The target is a UBC core domain-containing protein from green plants (Viridiplantae).

Target sequence: MVSRVNEGTFKLTLQFMEDYPNKPPTVRFVSRMFHPNIYADGSICLDILQNQWSPIYDVAAILTSIQSLLCDPNPNSPANSEAARMFSENKREYNRRVREIVEQSWTAD

Starting nanobody, numbered sequentially: QVQLVESGGGLVQAGGSLRLSCAASGRTSSTYPMGWFRQAPGKEREIVGAISASGVGTYYADSVRGRVTISRDYAQNTVYLQMNSLKPEDTAVYYCAALPLLPRGSFPSDSAWHYWGQGTQVTVSS

Predicted structure:
């Protein structure tokens, strides 16, 4: 269903501070993204990285949750209003825009 | 698939200590957070505590904080729940659980946990 997002190659950074695991790492996409829950600066609107964090989450759990978010956007937590509106109201155009971003990811450095 | 088997339950006097064990089978069990839940008669099942796959991070419910410790033995693929200063209200069936996929927003809810053991009874007498 969301294979277009899964086919892209996207860079992200995880920065683990001294207070980890009591606080989440800072997670940010470096690659250009078009997604309802990803801010323009690459930060991610994802509850487990914010107010639903738990010390029991490690890197694998965080990455799995981010992958799930990419494949299944949350319309109730918009970080990119254009992407969120398009996802909800014009899925065909949303998929076209995502495909453009995936294709750009193949040539970006 | 993961199979979980709890042991170590029994009858103990108030103020006493007990260590529960959760033997896991399947290599992927060491890559998941593990948790302990309990269910007293007539009550909903509630989280007691949890430990990250790496063992670095732990969580404990307020009702048991300071009285329990969760640890892992990776060589034996076993998770322990050490309970001290036991109270009659700790009487319950205790379950081990594994969290193979991270749910968005609700790790303390038992619905987020996929694999479960059959439970072991702990009875604390006054």
């Amino acid at each position: 269903m969301v294979s277009r997002v899964n086919e892209g190659t996207f860079k992200l950074t995880l920065q683990f501070m001294e207070d980890y695991p009591n606080k989440p790492p800072t997670v940010r996409f470096v690659s250009r993204m078009f997604h309802p829950n990803i801010y323009a600066d690459g930060s991610i609107c994802l509850d487990i990285l914010q107010n639903q964090w738990s010390p029991i989450y490690d890197v694998a759990a965080i990455l799995t949750s981010i992958q799930s978010l990419l494949c299944d956007p949350n319309p109730n937590s918009p970080a990119n209003s254009e992407a969120a509106r398009m996802f909800s109201e014009n899925k065909r155009e949303y998929n076209r825009r995502v495909r453009e971003i995936v294709e750009q990811s193949w040539t970006a450095d | 698939q993961v199979q979980l088997v709890e042991s170590g339950g029994g009858l103990v006097q108030a103020g006493g200590s007990l260590r529960l064990s959760c033997a896991a089978s399947g290599r992927t069990s060491s890559t998941y957070p593990m948790g302990w839940f309990r269910q007293a008669p007539g009550k909903e099942r509630e989280i007691v505590g949890a430990i990250s796959a790496s063992g670095v991070g732990t969580y404990y419910a307020d009702s048991v904080r300071g009285r329990v410790t969760i640890s892992r033995d990776y060589a034996q693929n076993t998770v322990y729940l050490q309970m001290n200063s036991l109270k009659p209200e700790d009487t319950a069936v205790y379950y081990c659980a594994a969290l193979p996929l991270l749910p968005r927003g609700s790790f303390p809810s038992d619905s987020a946990w996929h694999y479960w053991g059959q439970g072991t009874q702990v009875t604390v007498s006054s």

All structures and effects on binding described here are computed predictions, not measurements.

The first variant carries H114K, in the nanobody's CDR3 loop, and its predicted binding is essentially unchanged. Neither histidine nor lysine makes a lasting contact with the target, so the new positive charge has no obvious partner. The starting sequence remains the template, the best design so far, on which each variant is built.

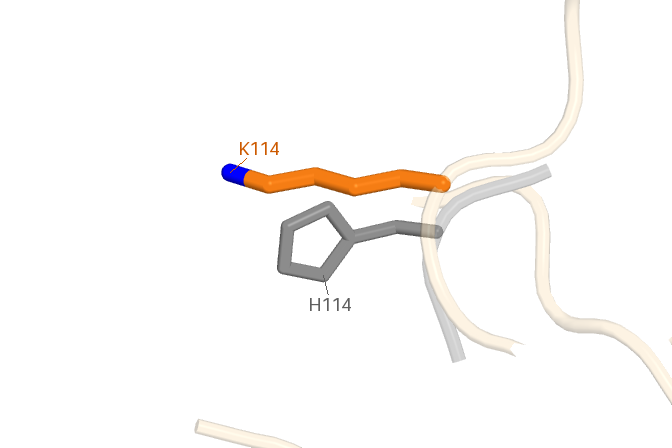
H114K, with the old side chain in gray and the new one in orange; target residues, blue in close-ups, are too distant to appear here. In every panel, a dashed line is a polar contact in that particular model; the description keeps to bonds found in a majority of the models.

S52V, in CDR2, is strongly disfavored by the calculation. The template's S52 rests against target I56, but with valine there the nanobody can no longer be placed reliably on the target. Valine might seem a natural partner for isoleucine, yet it branches right beside the backbone and may need more room than this spot offers.

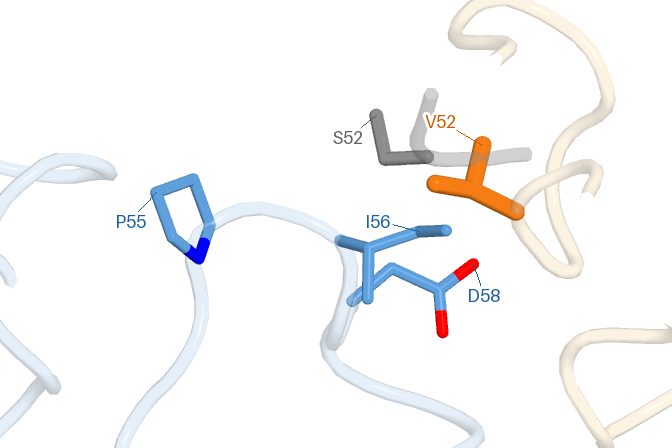
S52V beside target P55, I56 and D58.

Combining A53G in CDR2 with P108K and D110E in CDR3 gives a better predicted binder. Where A53 only grazed target D58, G53 forms a backbone hydrogen bond to it, perhaps because glycine allows backbone angles that alanine resists. Binder positions 108 and 110 have no stable target contact before or after, and the binder's W113 loosens its contact with target I56. Glycine is the tempting explanation, but the mutations are not tested separately. All three enter the template.

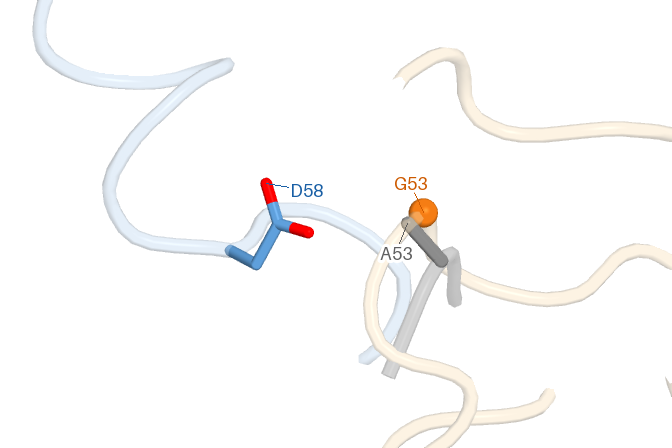
A53G next to target D58.

G53Q is expected to hurt binding. Glutamine keeps the backbone hydrogen bond to target D58, so the contacts alone do not explain the loss. One possibility is that this stretch of CDR2 sits most comfortably with no side chain at position 53, and the glycine stays.

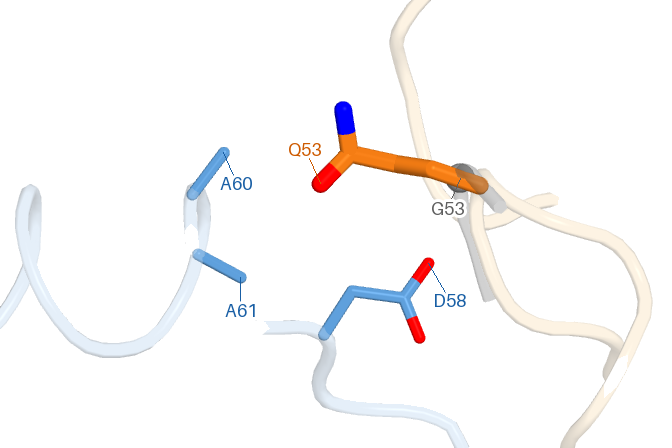
G53Q with target D58, A60 and A61.

The next variant joins G57V and T58Y in CDR2 to W113F in CDR3, and it is a much poorer predicted binder. In the template, G57 and T58 skim target P55 and I56, while W113 lightly touches that same isoleucine. The variant has no trustworthy bound arrangement. Enlarging two neighboring CDR2 residues may crowd the target's loop, although the smaller ring at 113 could also contribute.

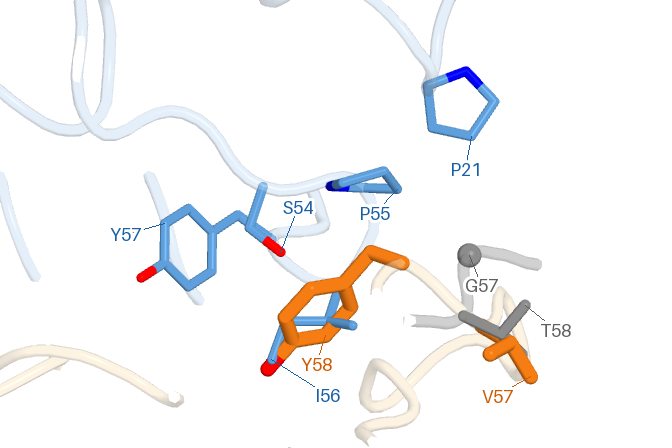
T58Y and G57V, overlaid on the template's pose, with target P21, S54, P55, I56 and Y57.

The calculation disfavors Y59F in CDR2 together with L102F and F107V in CDR3. The binder's L102 nestles among target I48, Y57, A61 and S65, a largely hydrophobic patch, whereas F102 lies against target T64 and S68 instead. On the binder, F59 still brushes target I56, and V107 keeps the phenylalanine's contacts with target S54, I56 and Y57.

Some contacts are gained: binder P103 meets target Y57 and makes a backbone hydrogen bond to target S65, and binder W113 settles against target I56. Leaving the hydrophobic patch plausibly costs more than these gains return, though the blame cannot be pinned on one mutation.

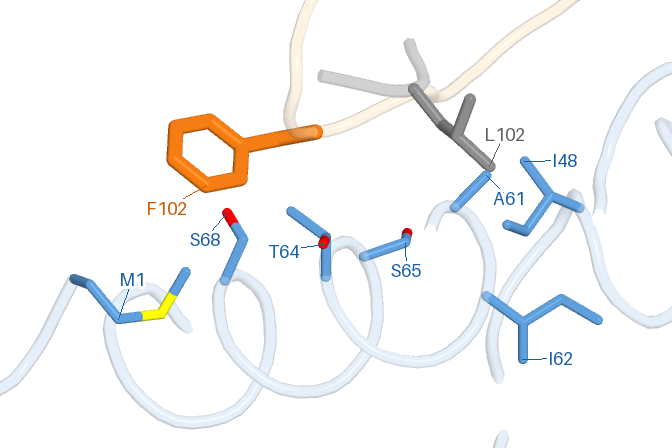
L102F among target M1, I48, A61, I62, T64, S65 and S68.

L101F, alone in CDR3, makes a poorer predicted binder. Leucine lies across target T64 and S68, about one turn apart on a helix, while phenylalanine finds no lasting partner. Binder F107 also loses target Y57, although binder S52 gains contact with target D58 and binder W113 with target I56. A broad, rigid ring seems to fit this helical surface less well than leucine does.

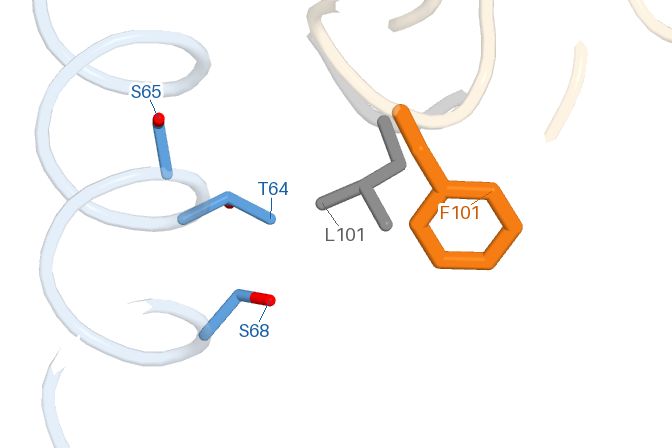
L101F near target T64, S65 and S68.

S54N, in the binder's CDR2, is expected to help. Serine already makes a backbone hydrogen bond to target D58, and asparagine keeps that bond while also resting against the aspartate. The neighboring binder G53 gives up its own hydrogen bond to that residue, so the closer fit of a slightly longer, neutral polar side chain appears to be worth the trade. N54 joins the template.

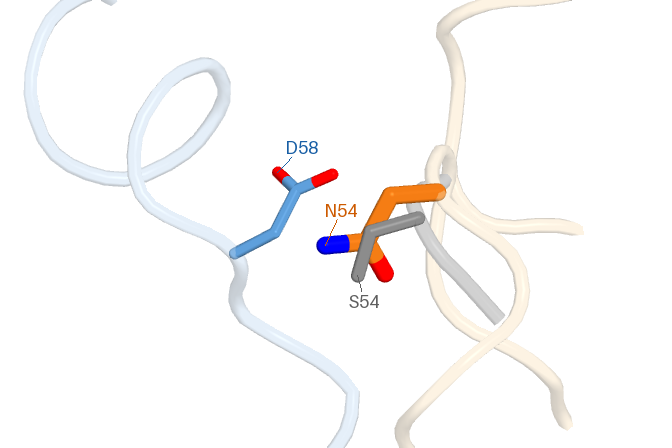
The binder's S54N beside target D58.

With L102P in CDR3, the nanobody becomes a much better predicted binder. Proline touches the same target residues as leucine, I48, Y57, A61 and S65, so new partners do not account for the gain. Its ring restricts the backbone, and it may hold the loop in a suitable shape while offering the patch a compact nonpolar surface. P102 is carried forward.

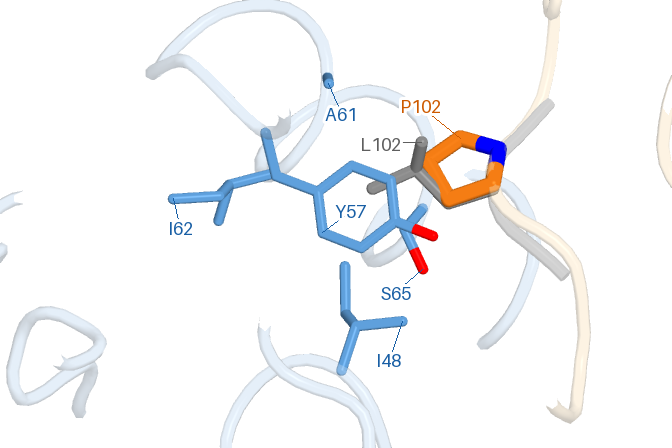
L102P with target I48, Y57, A61, I62 and S65.

A50V and G53E in CDR2, combined with L101R in CDR3, are expected to hurt considerably. V50 retains alanine's contact with target I56. E53, however, brings a negative charge close to target D58, and R101 keeps target T64 but lets go of S68. Repulsion between the acids and reduced coverage of the helix are both plausible causes.

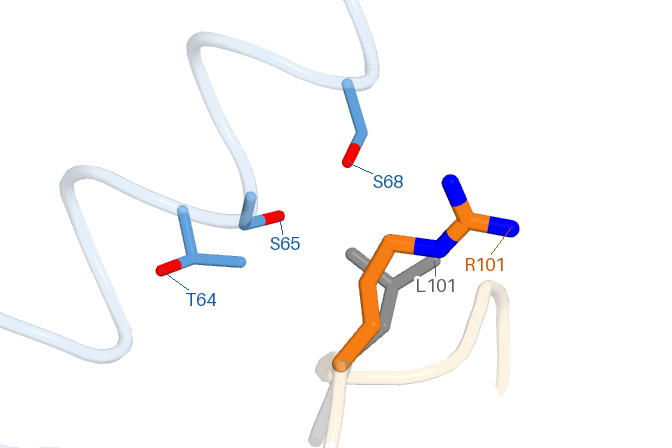
L101R alongside target T64, S65 and S68.

Another variant restores two original CDR2 residues through G53A and N54S and adds P102I; the calculation strongly disfavors it. Binder A53 and S54 only graze target D58, and the hydrogen bond from position 54 is gone. I102 still meets target I48, Y57 and A61 but misses S65.

Elsewhere, binder L101 loses target T64 and binder R104 loses target N74, while binder S106 gains a backbone hydrogen bond to target Q52. Both loops shed contacts, so the cost may well be shared between them.

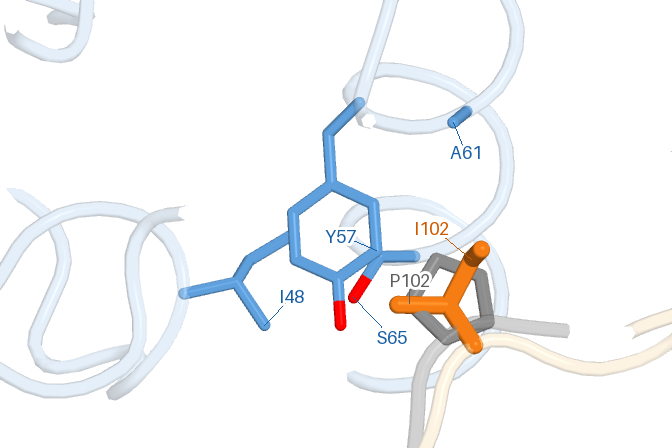
P102I with target I48, Y57, A61 and S65.

P33D in CDR1, with S52P and Y59F in CDR2, yields a far poorer predicted binder. All three original residues border target I56, S52 closely and the others lightly, and no dependable binding position emerges once they change. Aspartate is costly to bury beside a hydrophobic side chain, and proline at 52 may distort CDR2, but these remain guesses.

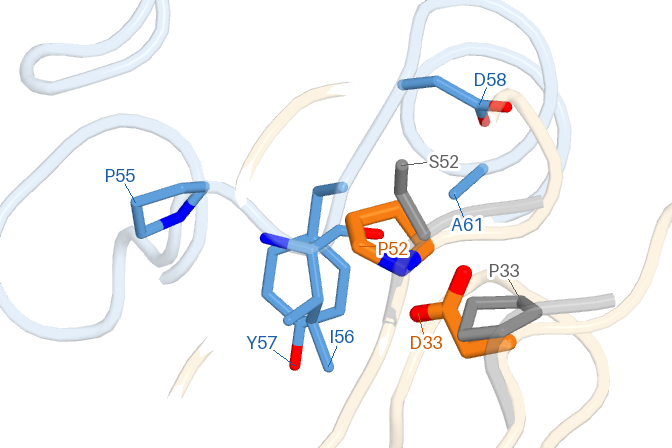
S52P and P33D, superimposed on the template's pose, with target P55, I56, Y57, D58 and A61.

N54H in CDR2 plus P102F and S106H in CDR3 is heavily disfavored. In the template, N54 holds target D58, P102 occupies the patch around target I48 and Y57, and S106 brushes target Q52. The variant's placement is too uncertain to read new contacts from it. This is the second setback involving phenylalanine at 102, which suggests, without isolating it, that the ring is too large for the site.

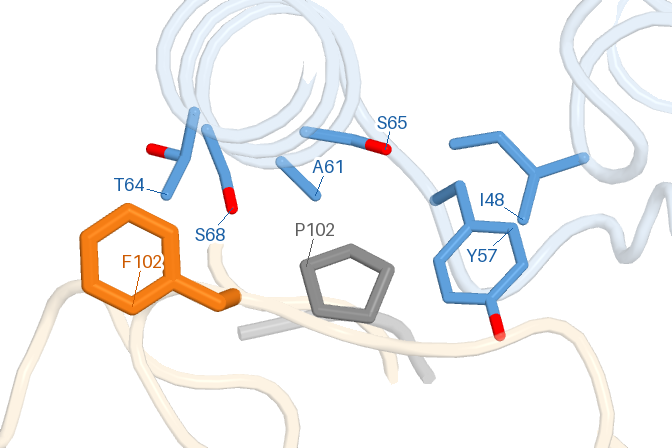
P102F, laid onto the template's pose, with target I48, Y57, A61, T64, S65 and S68.

Making G53N in CDR2 along with L99I and P102G in CDR3 is expected to hurt. N53 lies against target D58 and hydrogen bonds to it, while I99 loses leucine's faint contact with target I56 and Y57. G102 has no side chain to fill the hydrophobic patch and merely skims target T64 and S65.

Other binder residues move in, P103 against target I48 and Y57 and P33 against target A61, but binder L101 and R104 lose target T64 and N74, respectively. The result fits the idea that position 102 supplies both shape and stiffness.

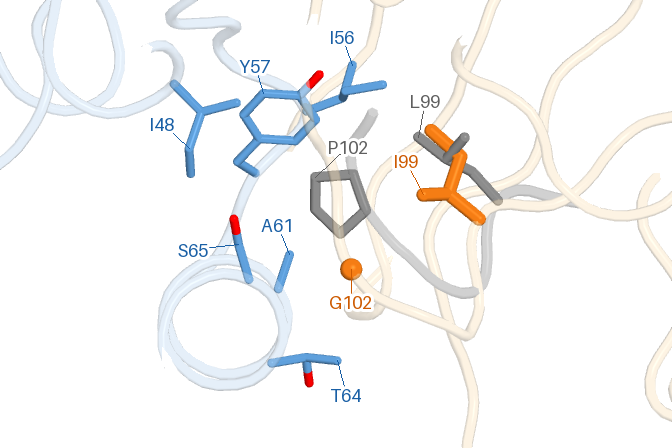
P102G and L99I with target I48, I56, Y57, A61, T64 and S65.

The variant with P33V in CDR1 and L99F and G105R in CDR3 is a much poorer predicted binder. V33 sits more firmly against target I56, and F99 only brushes target Y57. R105 loses the backbone hydrogen bond that glycine made to target D47 and finds no stable partner, despite its complementary charge. Meanwhile, binder P102 slides from target I48, Y57 and A61 to T64 and S68. Added bulk may be pushing CDR3 off the hydrophobic patch.

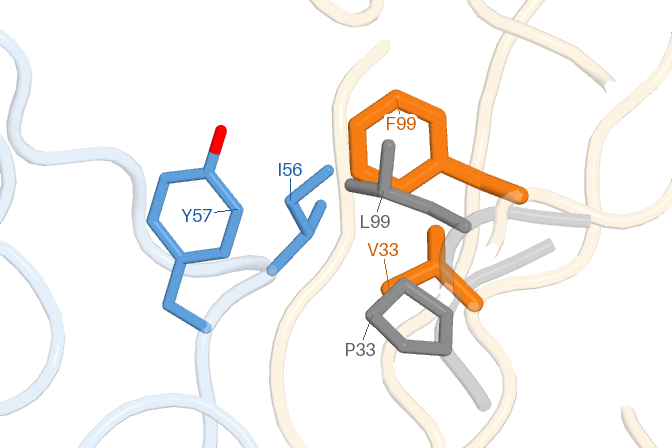
P33V and L99F near target I56 and Y57.

S52A leaves predicted binding about where it was, and the template keeps its serine. Alanine rests against target I56 just as serine does, so the hydroxyl looks dispensable. Set beside the valine result, this suggests that small size matters more than polarity at this CDR2 position.

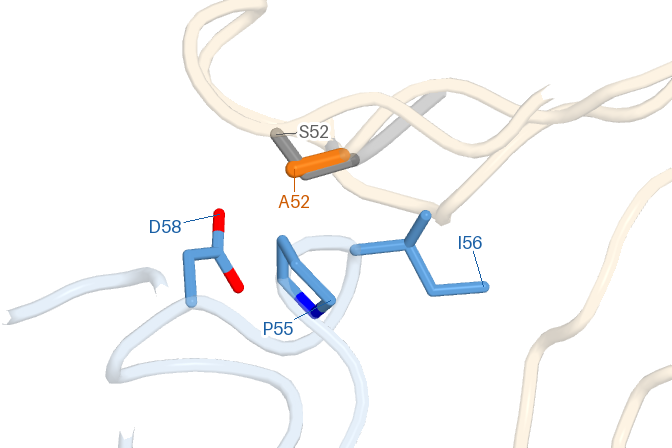
S52A beside target P55, I56 and D58.

Together, G57A in CDR2 and L101R and F107Y in CDR3 are disfavored by the calculation. A57 makes closer contact with target P55, Y107 adds target Y57 to the S54 and I56 that phenylalanine already touched, and binder S106 gains a backbone hydrogen bond to target Q52. Against those gains, R101 again holds target T64 without S68. Losing the leucine may be the cost, though the mutations cannot be separated, and extra contacts evidently do not guarantee a better prediction.

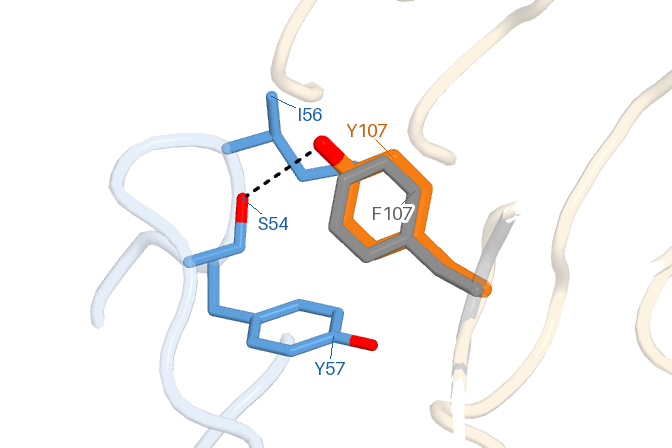
F107Y with target S54, I56 and Y57.

T58I, in CDR2, is neutral in the calculation and is not kept. Threonine and isoleucine both just graze target P55 and I56. Both branch next to the backbone, and with so little contact, exchanging a polar side chain for a nonpolar one seems to matter little.

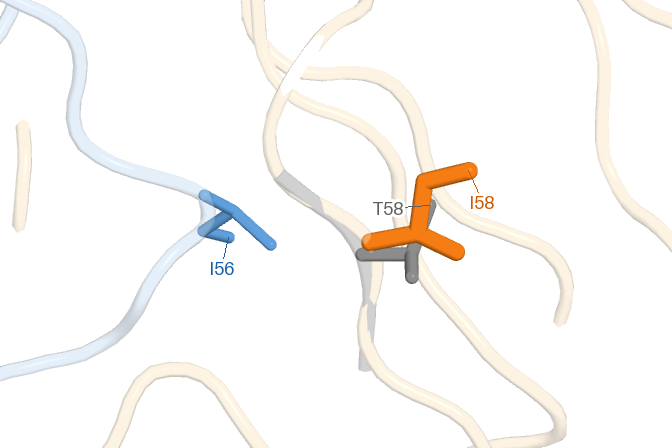
T58I next to target I56.

The best design overall is the template established by L102P. It carries A53G, S54N, L102P, P108K and D110E, and it is a much better predicted binder than the starting nanobody, with a confidently modelled interface.

Final sequence: QVQLVESGGGLVQAGGSLRLSCAASGRTSSTYPMGWFRQAPGKEREIVGAISGNGVGTYYADSVRGRVTISRDYAQNTVYLQMNSLKPEDTAVYYCAALPLPPRGSFKSESAWHYWGQGTQVTVSS

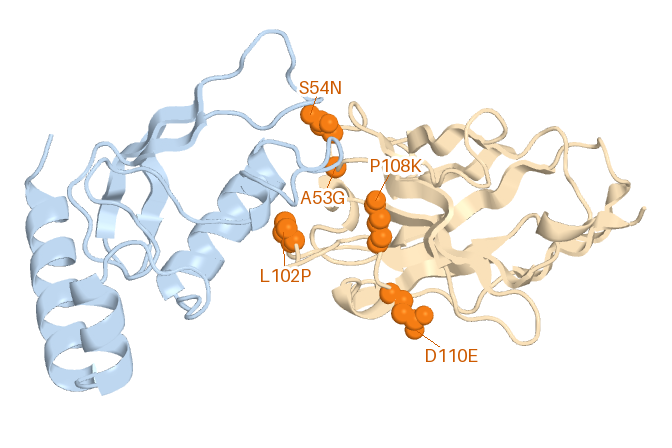
The whole final complex, with the target in pale blue, the binder in pale orange and side chains that differ from the start as orange spheres.

The predictions favor a binder whose CDR3 fits the target's helical surface with modestly sized nonpolar side chains. Proline at 102, against target I48, Y57, A61 and S65, gives the clearest gain, and leucine at 101 spans target T64 and S68 as neither phenylalanine nor arginine does. Further along the loop, R104 hydrogen bonds to the backbone of target D72 and touches target N74, G105 offers its backbone to target D47, and F107 covers target S54 and I56. These last three positions are never varied alone, so their preferences are less certain.

In CDR2, the predictions favor small residues around target I56: alanine at 50, and serine or alanine at 52. Beside target D58, they favor glycine at 53 and a neutral, polar asparagine at 54. Binder positions 58 and 114 tolerate isoleucine and lysine, respectively, without benefit.

The clearest things to avoid in the binder are valine at 52, glutamine at 53 and phenylalanine at 101, each disfavored alone. Combined variants also caution against an acid near target D58, extra bulk at binder positions 57 and 105, and giving up the proline at 102.